# Designing a minibinder for thiopurine S-methyltransferase

A proline, one of a back-to-back pair, sits in a loop of bacterial thiopurine S-methyltransferase. This enzyme is our target, and the starting design is a 66-residue helical minibinder.

Target: MDADFWLDRWREGRTHFHQTRVTPLLQKYWPTLDVPAGGQVLVPLAGKSLDMVWLAGQGLRVLGVELSQLAVEQFFDENDLRPEIHQSAQGRHYVAGNLELICGDVFALEDATLAACAGVYDRAALVALPEPMRKRYAREVYGRLGRGCRGILITLDYPQDQMEGPPFSVDDAEVQALYAGHTEARLIDRRDILDKEPKFNQRGVARLDTLVYRLERLG

Starting binder: MSEEEVYEAFEKIFKSILESYDNLIEIFSEFEERAFKFIKEYAPDISKEEAEDLILETQYLYRLLR

Co-folded model of the target and the binder:
Amino acid sequence: MDADFWLDRWREGRTHFHQTRVTPLLQKYWPTLDVPAGGQVLVPLAGKSLDMVWLAGQGLRVLGVELSQLAVEQFFDENDLRPEIHQSAQGRHYVAGNLELICGDVFALEDATLAACAGVYDRAALVALPEPMRKRYAREVYGRLGRGCRGILITLDYPQDQMEGPPFSVDDAEVQALYAGHTEARLIDRRDILDKEPKFNQRGVARLDTLVYRLERLG
Amino acid sequence: MSEEEVYEAFEKIFKSILESYDNLIEIFSEFEERAFKFIKEYAPDISKEEAEDLILETQYLYRLLR
């Protein structure tokens, strides 16, 4: 009974699931970067984010990297795209027009692939990683992006002692420390989102901000 | 099992994996494997497609997505 009721409610929510809209902060701030038309944009740990569809619609070459084959396949299916598939040392590539997802490990991307990126969009990626992995990620992925690569990074800022994560709190001090020496990270927006996040409210988190950074790979 | 208890079980699985592994591939592949085993025990008649959707929804909850 309990399992059946829960599954039935989940199915109803999935069937009546509100369309995930493109992130408003992406739409607001991405145009200010002036990434060249046709530029390649890295979207790490992309999941099946509709933000990739929006970026592709801006005339960019989107390169998503996602570990979960489930997520990659659902992305193309739900967007009515029929990708061509090929394999490389970086993983399995799914390509449809100007959208490419590599089903693979973002740490396994080759230097040439990362150096070709003119943009980067990081939402739900950095904050999903434990602290030692965040340090490695900033160094090994962002540190190899093409010089002058510009990006949008979105993080969360909440009292870490009030919730363990994931998603983790990655505040401005940590962002500055992670990117020091190779990437300029300029805080361009901060928004209180606690009232919009029931899971954080329910855990007694006293404050929850989303932070938006403009990134630029130095060099 | 209530909805809350199911999501609490997924949280415990994911946190346990994060404590045991420091490799991104291992973390996500172990989560998918253990989550699928839990789902098959919890709801043995669930379709493969529904189980996959539930696993992905849980992963989004941990990545901050709804």
């Amino acid at each position: 009974m309990d399992a059946d009721f829960w599954l039935d409610r989940w199915r109803e929510g999935r069937t009546h699931f509100h369309q995930t809209r493109v992130t408003p902060l992406l739409q607001k701030y991405w145009p200010t970067l002036d990434v060249p038309a046709g530029g390649q944009v890295l979207v790490p740990l992309a999941g099946k984010s509709l933000d990739m569809v929006w970026l592709a619609g801006q005339g960019l070459r989107v390169l998503g990297v996602e570990l979960s084959q489930l997520a990659v396949e659902q992305f193309f299916d739900e967007n009515d795209l029929r990708p061509e598939i090929h394999q490389s040392a970086q993983g399995r590539h799914y390509v449809a027009g100007n959208l490419e997802l590599i089903c693979g490990d973002v740490f396994a991307l080759e230097d040439a692939t990362l150096a070709a990126c003119a943009g980067v969009y990081d939402r739900a990626a950095l904050v999903a990683l434990p602290e030692p992995m965040r340090k490695r990620y900033a160094r090994e992925v962002y540190g190899r992006l093409g010089r002058g690569c510009r990006g949008i990074l979105i993080t969360l800022d909440y009292p870490q002692d009030q919730m363990e994560g994931p998603p983790f709190s990655v505040d401005d001090a940590e962002v500055q420390a992670l990117y020091a020496g190779h990437t300029e990270a300029r805080l361009i927006d901060r928004r209180d989102i606690l009232d919009k996040e029931p899971k954080f409210n329910q855990r007694g988190v006293a404050r929850l901000d989303t932070l938006v950074y403009r990134l630029e790979r130095l060099g | 099992m209530s909805e809350e208890e199911v999501y609490e079980a997924f949280e415990k699985i994911f946190k346990s994996i994060l404590e045991s592994y420091d490799n991104l591939i291992e973390i996500f592949s172990e989560f998918e494997e253990r989550a699928f085993k839990f789902i098959k025990e919890y709801a043995p008649d669930i379709s493969k497609e529904e189980a996959e959707d539930l696993i992905l929804e849980t992963q989004y909850l941990y990545r901050l997505l709804r």

All structures and binding effects here are computed, not measured, and may be mistaken. Each variant changes the binder and is compared with the parent sequence, the best design so far. The first parent has no reliable modelled pose.

## The second and third helices

Problem: Is binding tighter or looser with isoleucine in place of Tyr42 and glutamine in place of Glu50?

Solution: Neither, really, the prediction says. Ile42 lies against the target's Trp6, while Gln50 hydrogen-bonds to its Asp4 and touches its Leu7. These contacts bring no clear gain, so the parent stays.

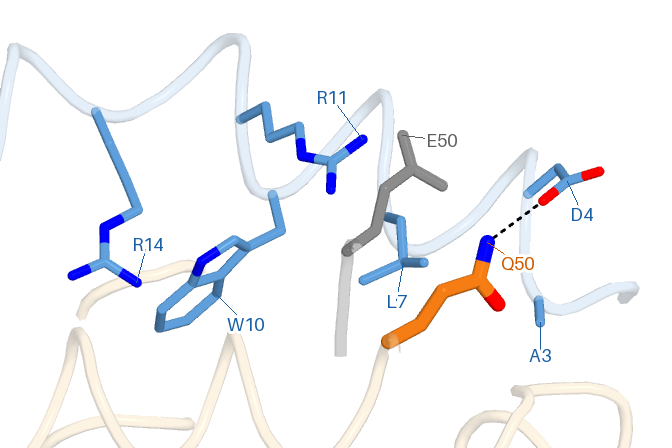
Glutamine (orange) in place of Glu50 (gray), with the target's Asp4, Leu7, Trp10 and Arg11 in blue. The close-ups each come from a single predicted structure, whose polar contacts are dashed; the text counts only contacts that most of the models share.

Problem: Does methionine in place of Tyr62 make a better or a worse binder?

Solution: A far better one, by prediction. The binder now has a defined pose, with Met62 against the target's Pro166. A flexible, nonpolar chain may fit the proline ring more easily than a rigid tyrosine. This variant becomes the parent.

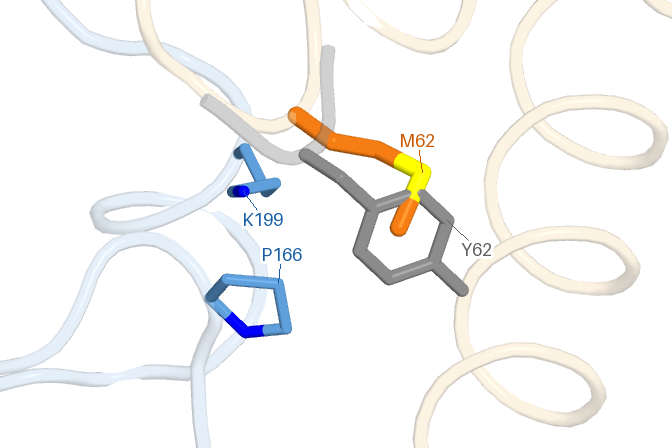
Methionine in place of Tyr62, with the target's Pro166 and Lys199.

Problem: Would isoleucine in place of Gln59 and glutamine in place of Leu65 be expected to raise or lower binding?

Solution: Lower it, most likely. Neither residue at 59 holds a lasting contact. Gln65 keeps leucine's contact with the target's Ala124 and adds a hydrogen bond to its Ala46 backbone, while binder Leu18 loses the target's Phe168. The contacts give no clear explanation, and the pair is dropped.

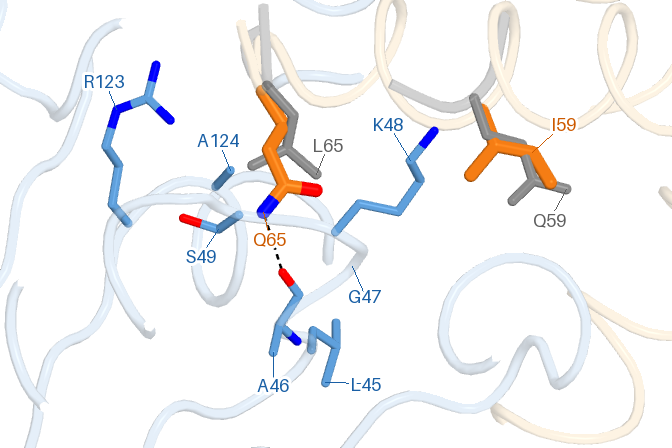
Glutamine in place of Leu65 and isoleucine in place of Gln59, with the target's Ala46 and Ala124.

Problem: Is methionine in place of Phe36 deleterious to binding?

Solution: Yes, strongly so in the prediction. Phe36 has no consistent target contact, yet the variant loses its reliable pose. The ring may support this parent's own fold, and it stays.

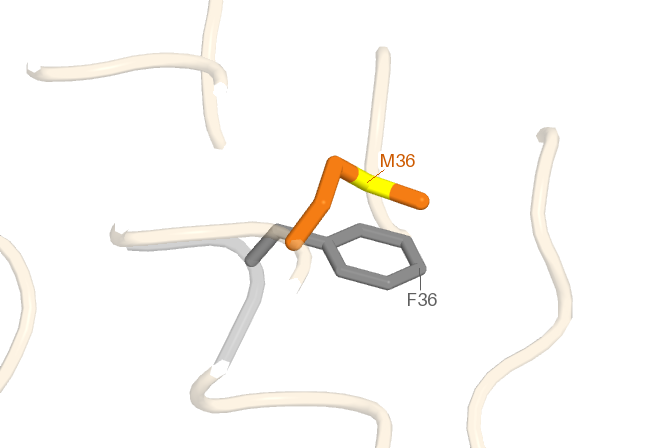
Methionine in place of Phe36, with no target residue near enough to draw.

Problem: With phenylalanine in place of Glu50 and glutamine in place of Leu65, is the complex more or less stable?

Solution: Much less stable, as modelled. In the parent, Glu50 touches the target's Trp10 and forms a salt bridge with its Arg11, and Leu65 meets its Ala124. The variant has no dependable pose and is discarded. Phenylalanine cannot form that bridge, but either change could be responsible.

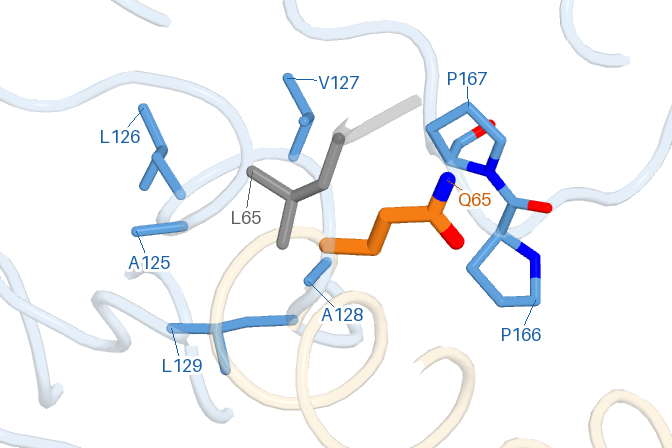
Glutamine in place of Leu65, laid onto the earlier pose, with the target's Ala128, Pro166 and Pro167.

Problem: Do isoleucine in place of Asp22 and leucine in place of Tyr42 leave affinity intact?

Solution: No, predicted affinity drops sharply. Asp22, in a binder loop, hydrogen-bonds through its backbone to the target's Arg136, whereas Ile22 only grazes its Met133. A branched side chain may distort the loop. Leu42 adds contact with the target's Trp6, but binder Glu50 loses the target's Trp10. The parent stays.

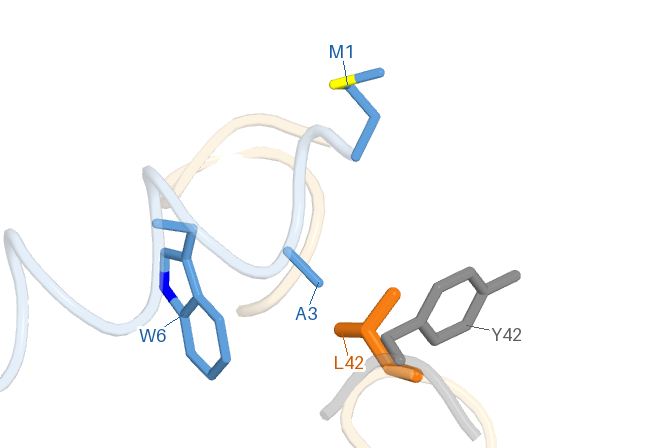
Leucine in place of Tyr42, with the target's Met1, Ala3 and Trp6.

## Across the helical face

Problem: Is binding tighter or looser with leucine in place of Phe10, alanine in place of Ile25 and tryptophan in place of Leu61?

Solution: Tighter, the prediction says. Position 10 has no regular target contact either way. Ala25 still touches the target's Asp105 and adds a backbone hydrogen bond to it, perhaps because a small residue can approach closely. Position 61 leaves the target's Phe17 for its Lys199 and Arg203, whose long, charged side chains suit an aromatic ring. The credit cannot be divided, and all three carry forward.

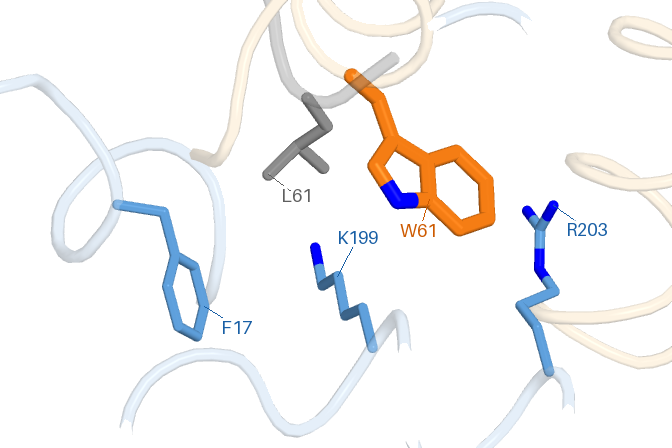
Tryptophan in place of Leu61, with the target's Phe17, Lys199 and Arg203.

Problem: Do valine in place of Leu24, tryptophan in place of Glu50 and tyrosine in place of Glu52 make a better or a worse binder?

Solution: A far worse one, by prediction, with no trustworthy pose. Leu24 nestles among the target's Leu67, Asp105, Phe107 and Met133, and valine may be too short for this largely nonpolar patch. The variant also removes Glu50's bridge to the target's Arg11 and adds bulk at 52, which had skimmed its Leu70. None is kept.

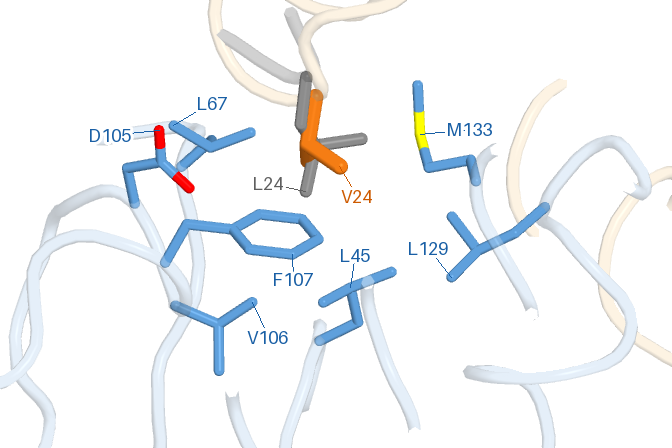
Valine in place of Leu24, with the target's Leu67, Phe107 and Met133.

Problem: Would glutamate in place of Asp53, arginine in place of Leu64 and methionine in place of Leu65 be expected to raise or lower binding?

Solution: Neither; it would likely stay about level. Glu53 keeps the hydrogen bond to the target's Gln74 but loses the salt bridge to its Arg14. Positions 64 and 65 roughly trade places: Met65 takes the target's Ala124, while Arg64 takes its Leu156 and bridges to its Glu197. Arg64 also nears the target's positive Arg123, so gains and losses may cancel. The parent stays.

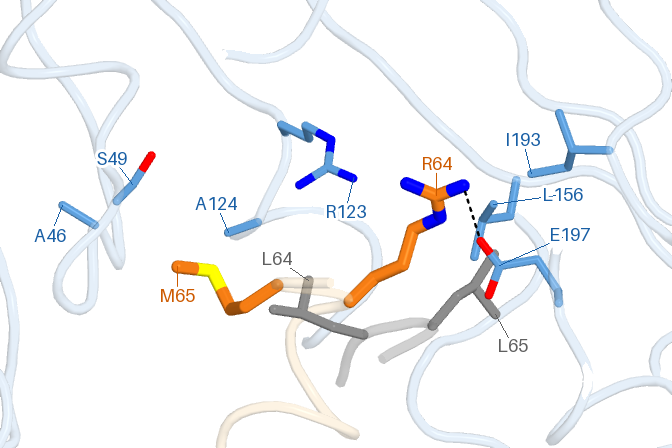
Methionine in place of Leu65 and arginine in place of Leu64, with the old binder laid onto the new pose beside the target's Arg123, Ala124 and Glu197.

Problem: Are tyrosine in place of Phe28 and lysine in place of Asp53 deleterious to binding?

Solution: No, they are predicted to be advantageous. Tyr28 keeps a ring against the target's Leu67. Lys53 gives up aspartate's contacts with the target's Trp10, Arg14 and Gln74. Elsewhere, binder Tyr7 and Glu32 gain hydrogen bonds to the target's Lys199 and Ser68, respectively, so the benefit may be indirect. Both changes carry forward.

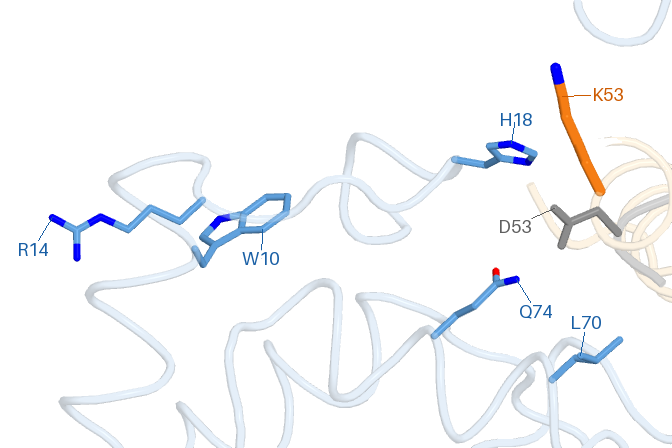
Lysine in place of Asp53, with the target's Trp10, Arg14 and Gln74.

## The binder's tail and second helix

Problem: With isoleucine in place of Ala25, tyrosine in place of Phe36, valine in place of Arg63 and lysine in place of Arg66, is the complex more or less stable?

Solution: Much less stable, as modelled, and the pose moves. Arg63 hydrogen-bonds to the target's Leu45 backbone and forms a salt bridge with its Glu66; valine does neither, touching only its Ala128. Ile25 loses the bond to the target's Asp105, Tyr36 loses contact with its Leu70, and Lys66 loses the bridge to its Glu197. Any of these losses could matter, and the parent stays.

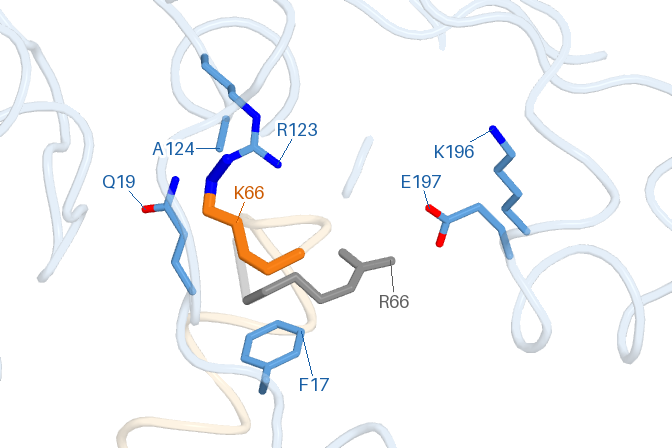
Lysine in place of Arg66, with the target's Gln19, Arg123 and Glu197.

Problem: Do methionine in place of Phe36, alanine in place of Glu52, isoleucine in place of Gln59 and glutamine in place of Leu65 leave affinity intact?

Solution: In fact, predicted affinity increases. Gln65 stays against the target's Ala124 and hydrogen-bonds to its Leu45 and Ala46 backbone, which leucine's side chain cannot do. Met36 and Ala52 lose all or most contact with the target's Leu70, and Ile59 loses a faint one with its Ser68. Met36 and the Ile59–Gln65 pair fared poorly earlier, so their effect seems to depend on the surrounding sequence. All four carry forward.

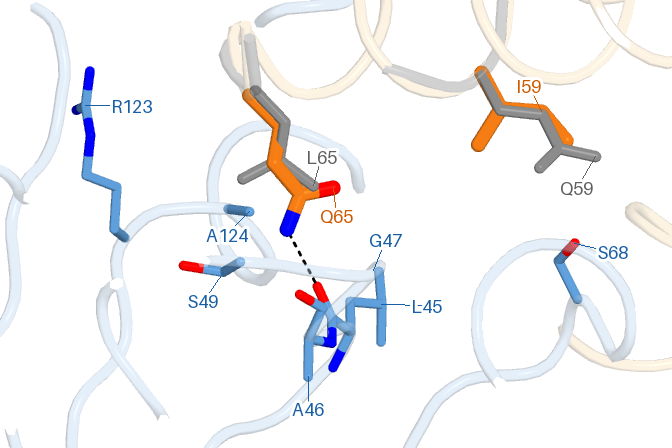
Glutamine in place of Leu65 and isoleucine in place of Gln59, with the target's Leu45, Ala46, Ser68 and Ala124.

Problem: Is binding tighter or looser with glutamate in place of Tyr28 and asparagine in place of Arg63?

Solution: Far looser, the prediction says, with no settled pose. Glutamate is probably a poor partner for the target's nonpolar Leu67, and asparagine lacks arginine's reach and charge for its Glu66. Neither change is kept.

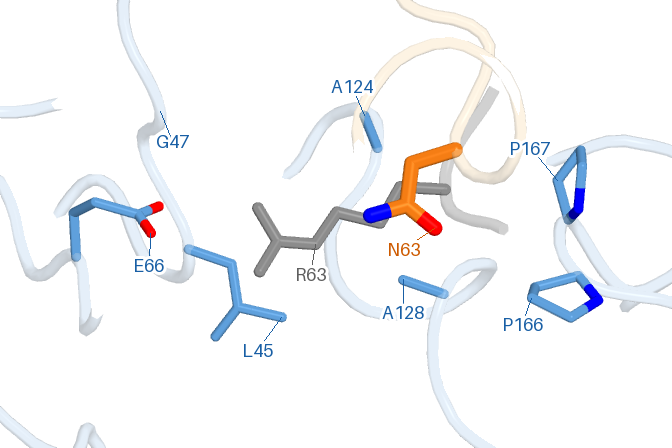
Asparagine in place of Arg63, with the target's Leu45, Glu66 and Ala124.

## The first helix and its neighbours

Problem: Do alanine in place of Glu11, tyrosine in place of Leu18, glutamate in place of Ala25 and glycine in place of Ala52 make a better or a worse binder?

Solution: A much worse one, by prediction, in an altered pose. Ala11 loses the salt bridge to the target's Arg203, and Tyr18 trades its Pro166 for its Phe168. Glu25 loses the backbone bond and brings negative charge beside the target's Asp105, a likely repulsion. Gly52 still brushes the target's Leu70 but may loosen its own helix. The parent stays.

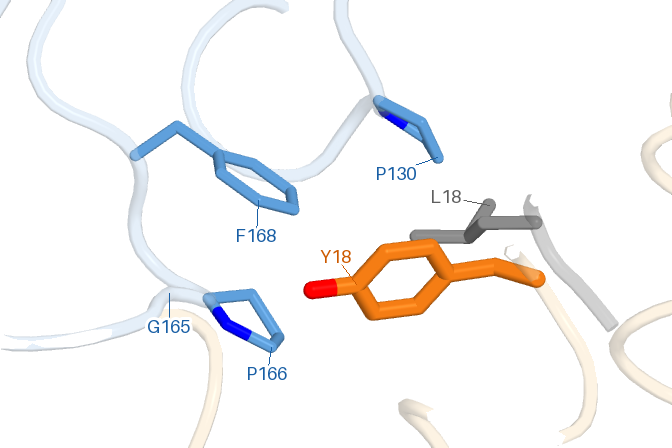
Tyrosine in place of Leu18, with the target's Pro130, Pro166 and Phe168.

Problem: Would arginine in place of Lys15 and glutamate in place of Asp22 be expected to raise or lower binding?

Solution: Neither; it would likely change little. Arg15 exchanges contact with the target's Pro166 for a salt bridge to its Glu164, and remains near its positive Arg203. Glu22 keeps the backbone bond to the target's Arg136. Both changes preserve charge, which may explain the tolerance. The parent stays.

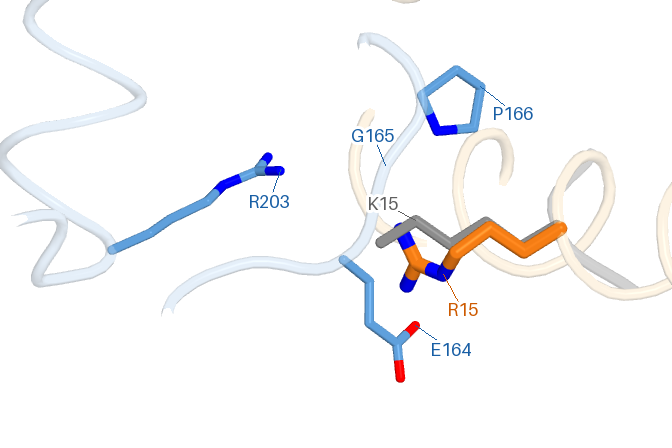
Arginine in place of Lys15, with the target's Glu164, Pro166 and Arg203.

## What this target wants

The best design is the variant that adds Met36, Ala52, Ile59 and Gln65, and it is predicted to bind far better than the start.

Final binder: MSEEEVYEALEKIFKSILESYDNLAEIYSEFEERAMKFIKEYAPDISKEEAAKLILETIYWMRLQR

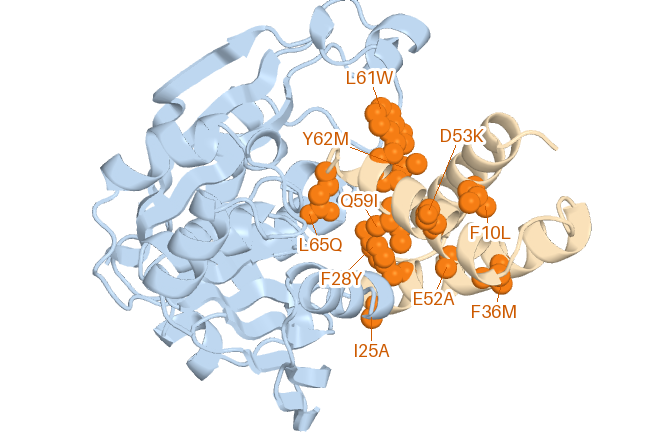
The final complex, with the target pale blue, the binder pale orange and side chains that differ from the start as orange spheres.

The predictions favor nonpolar cover for the target's Pro166, from binder Met62, Phe14 and Leu18. Only Met62 has its benefit shown in isolation. Nearby, they favor a large aromatic at binder position 61 against the target's Lys199, Phe200 and Arg203, with Glu11 bridging to that arginine and Leu64 meeting the target's Leu156 and Pro167.

On the second helix, they favor leucine at 24 and a ring at 28 around the target's Leu67, plus a small residue at 25 beside its Asp105. Just before that helix, either acidic residue at 22 keeps the backbone bond to the target's Arg136. Toward the tail, they favor Arg63 reaching the target's Glu66 and, in the final sequence context, Gln65 bonding to its backbone.

The predictions disfavor variants that shorten Leu24 or Arg63, enlarge Ala25, put an acid at 25 or 28, or put isoleucine at 22 or an aromatic at 50. Each warning comes from changes made together, so it remains an inference.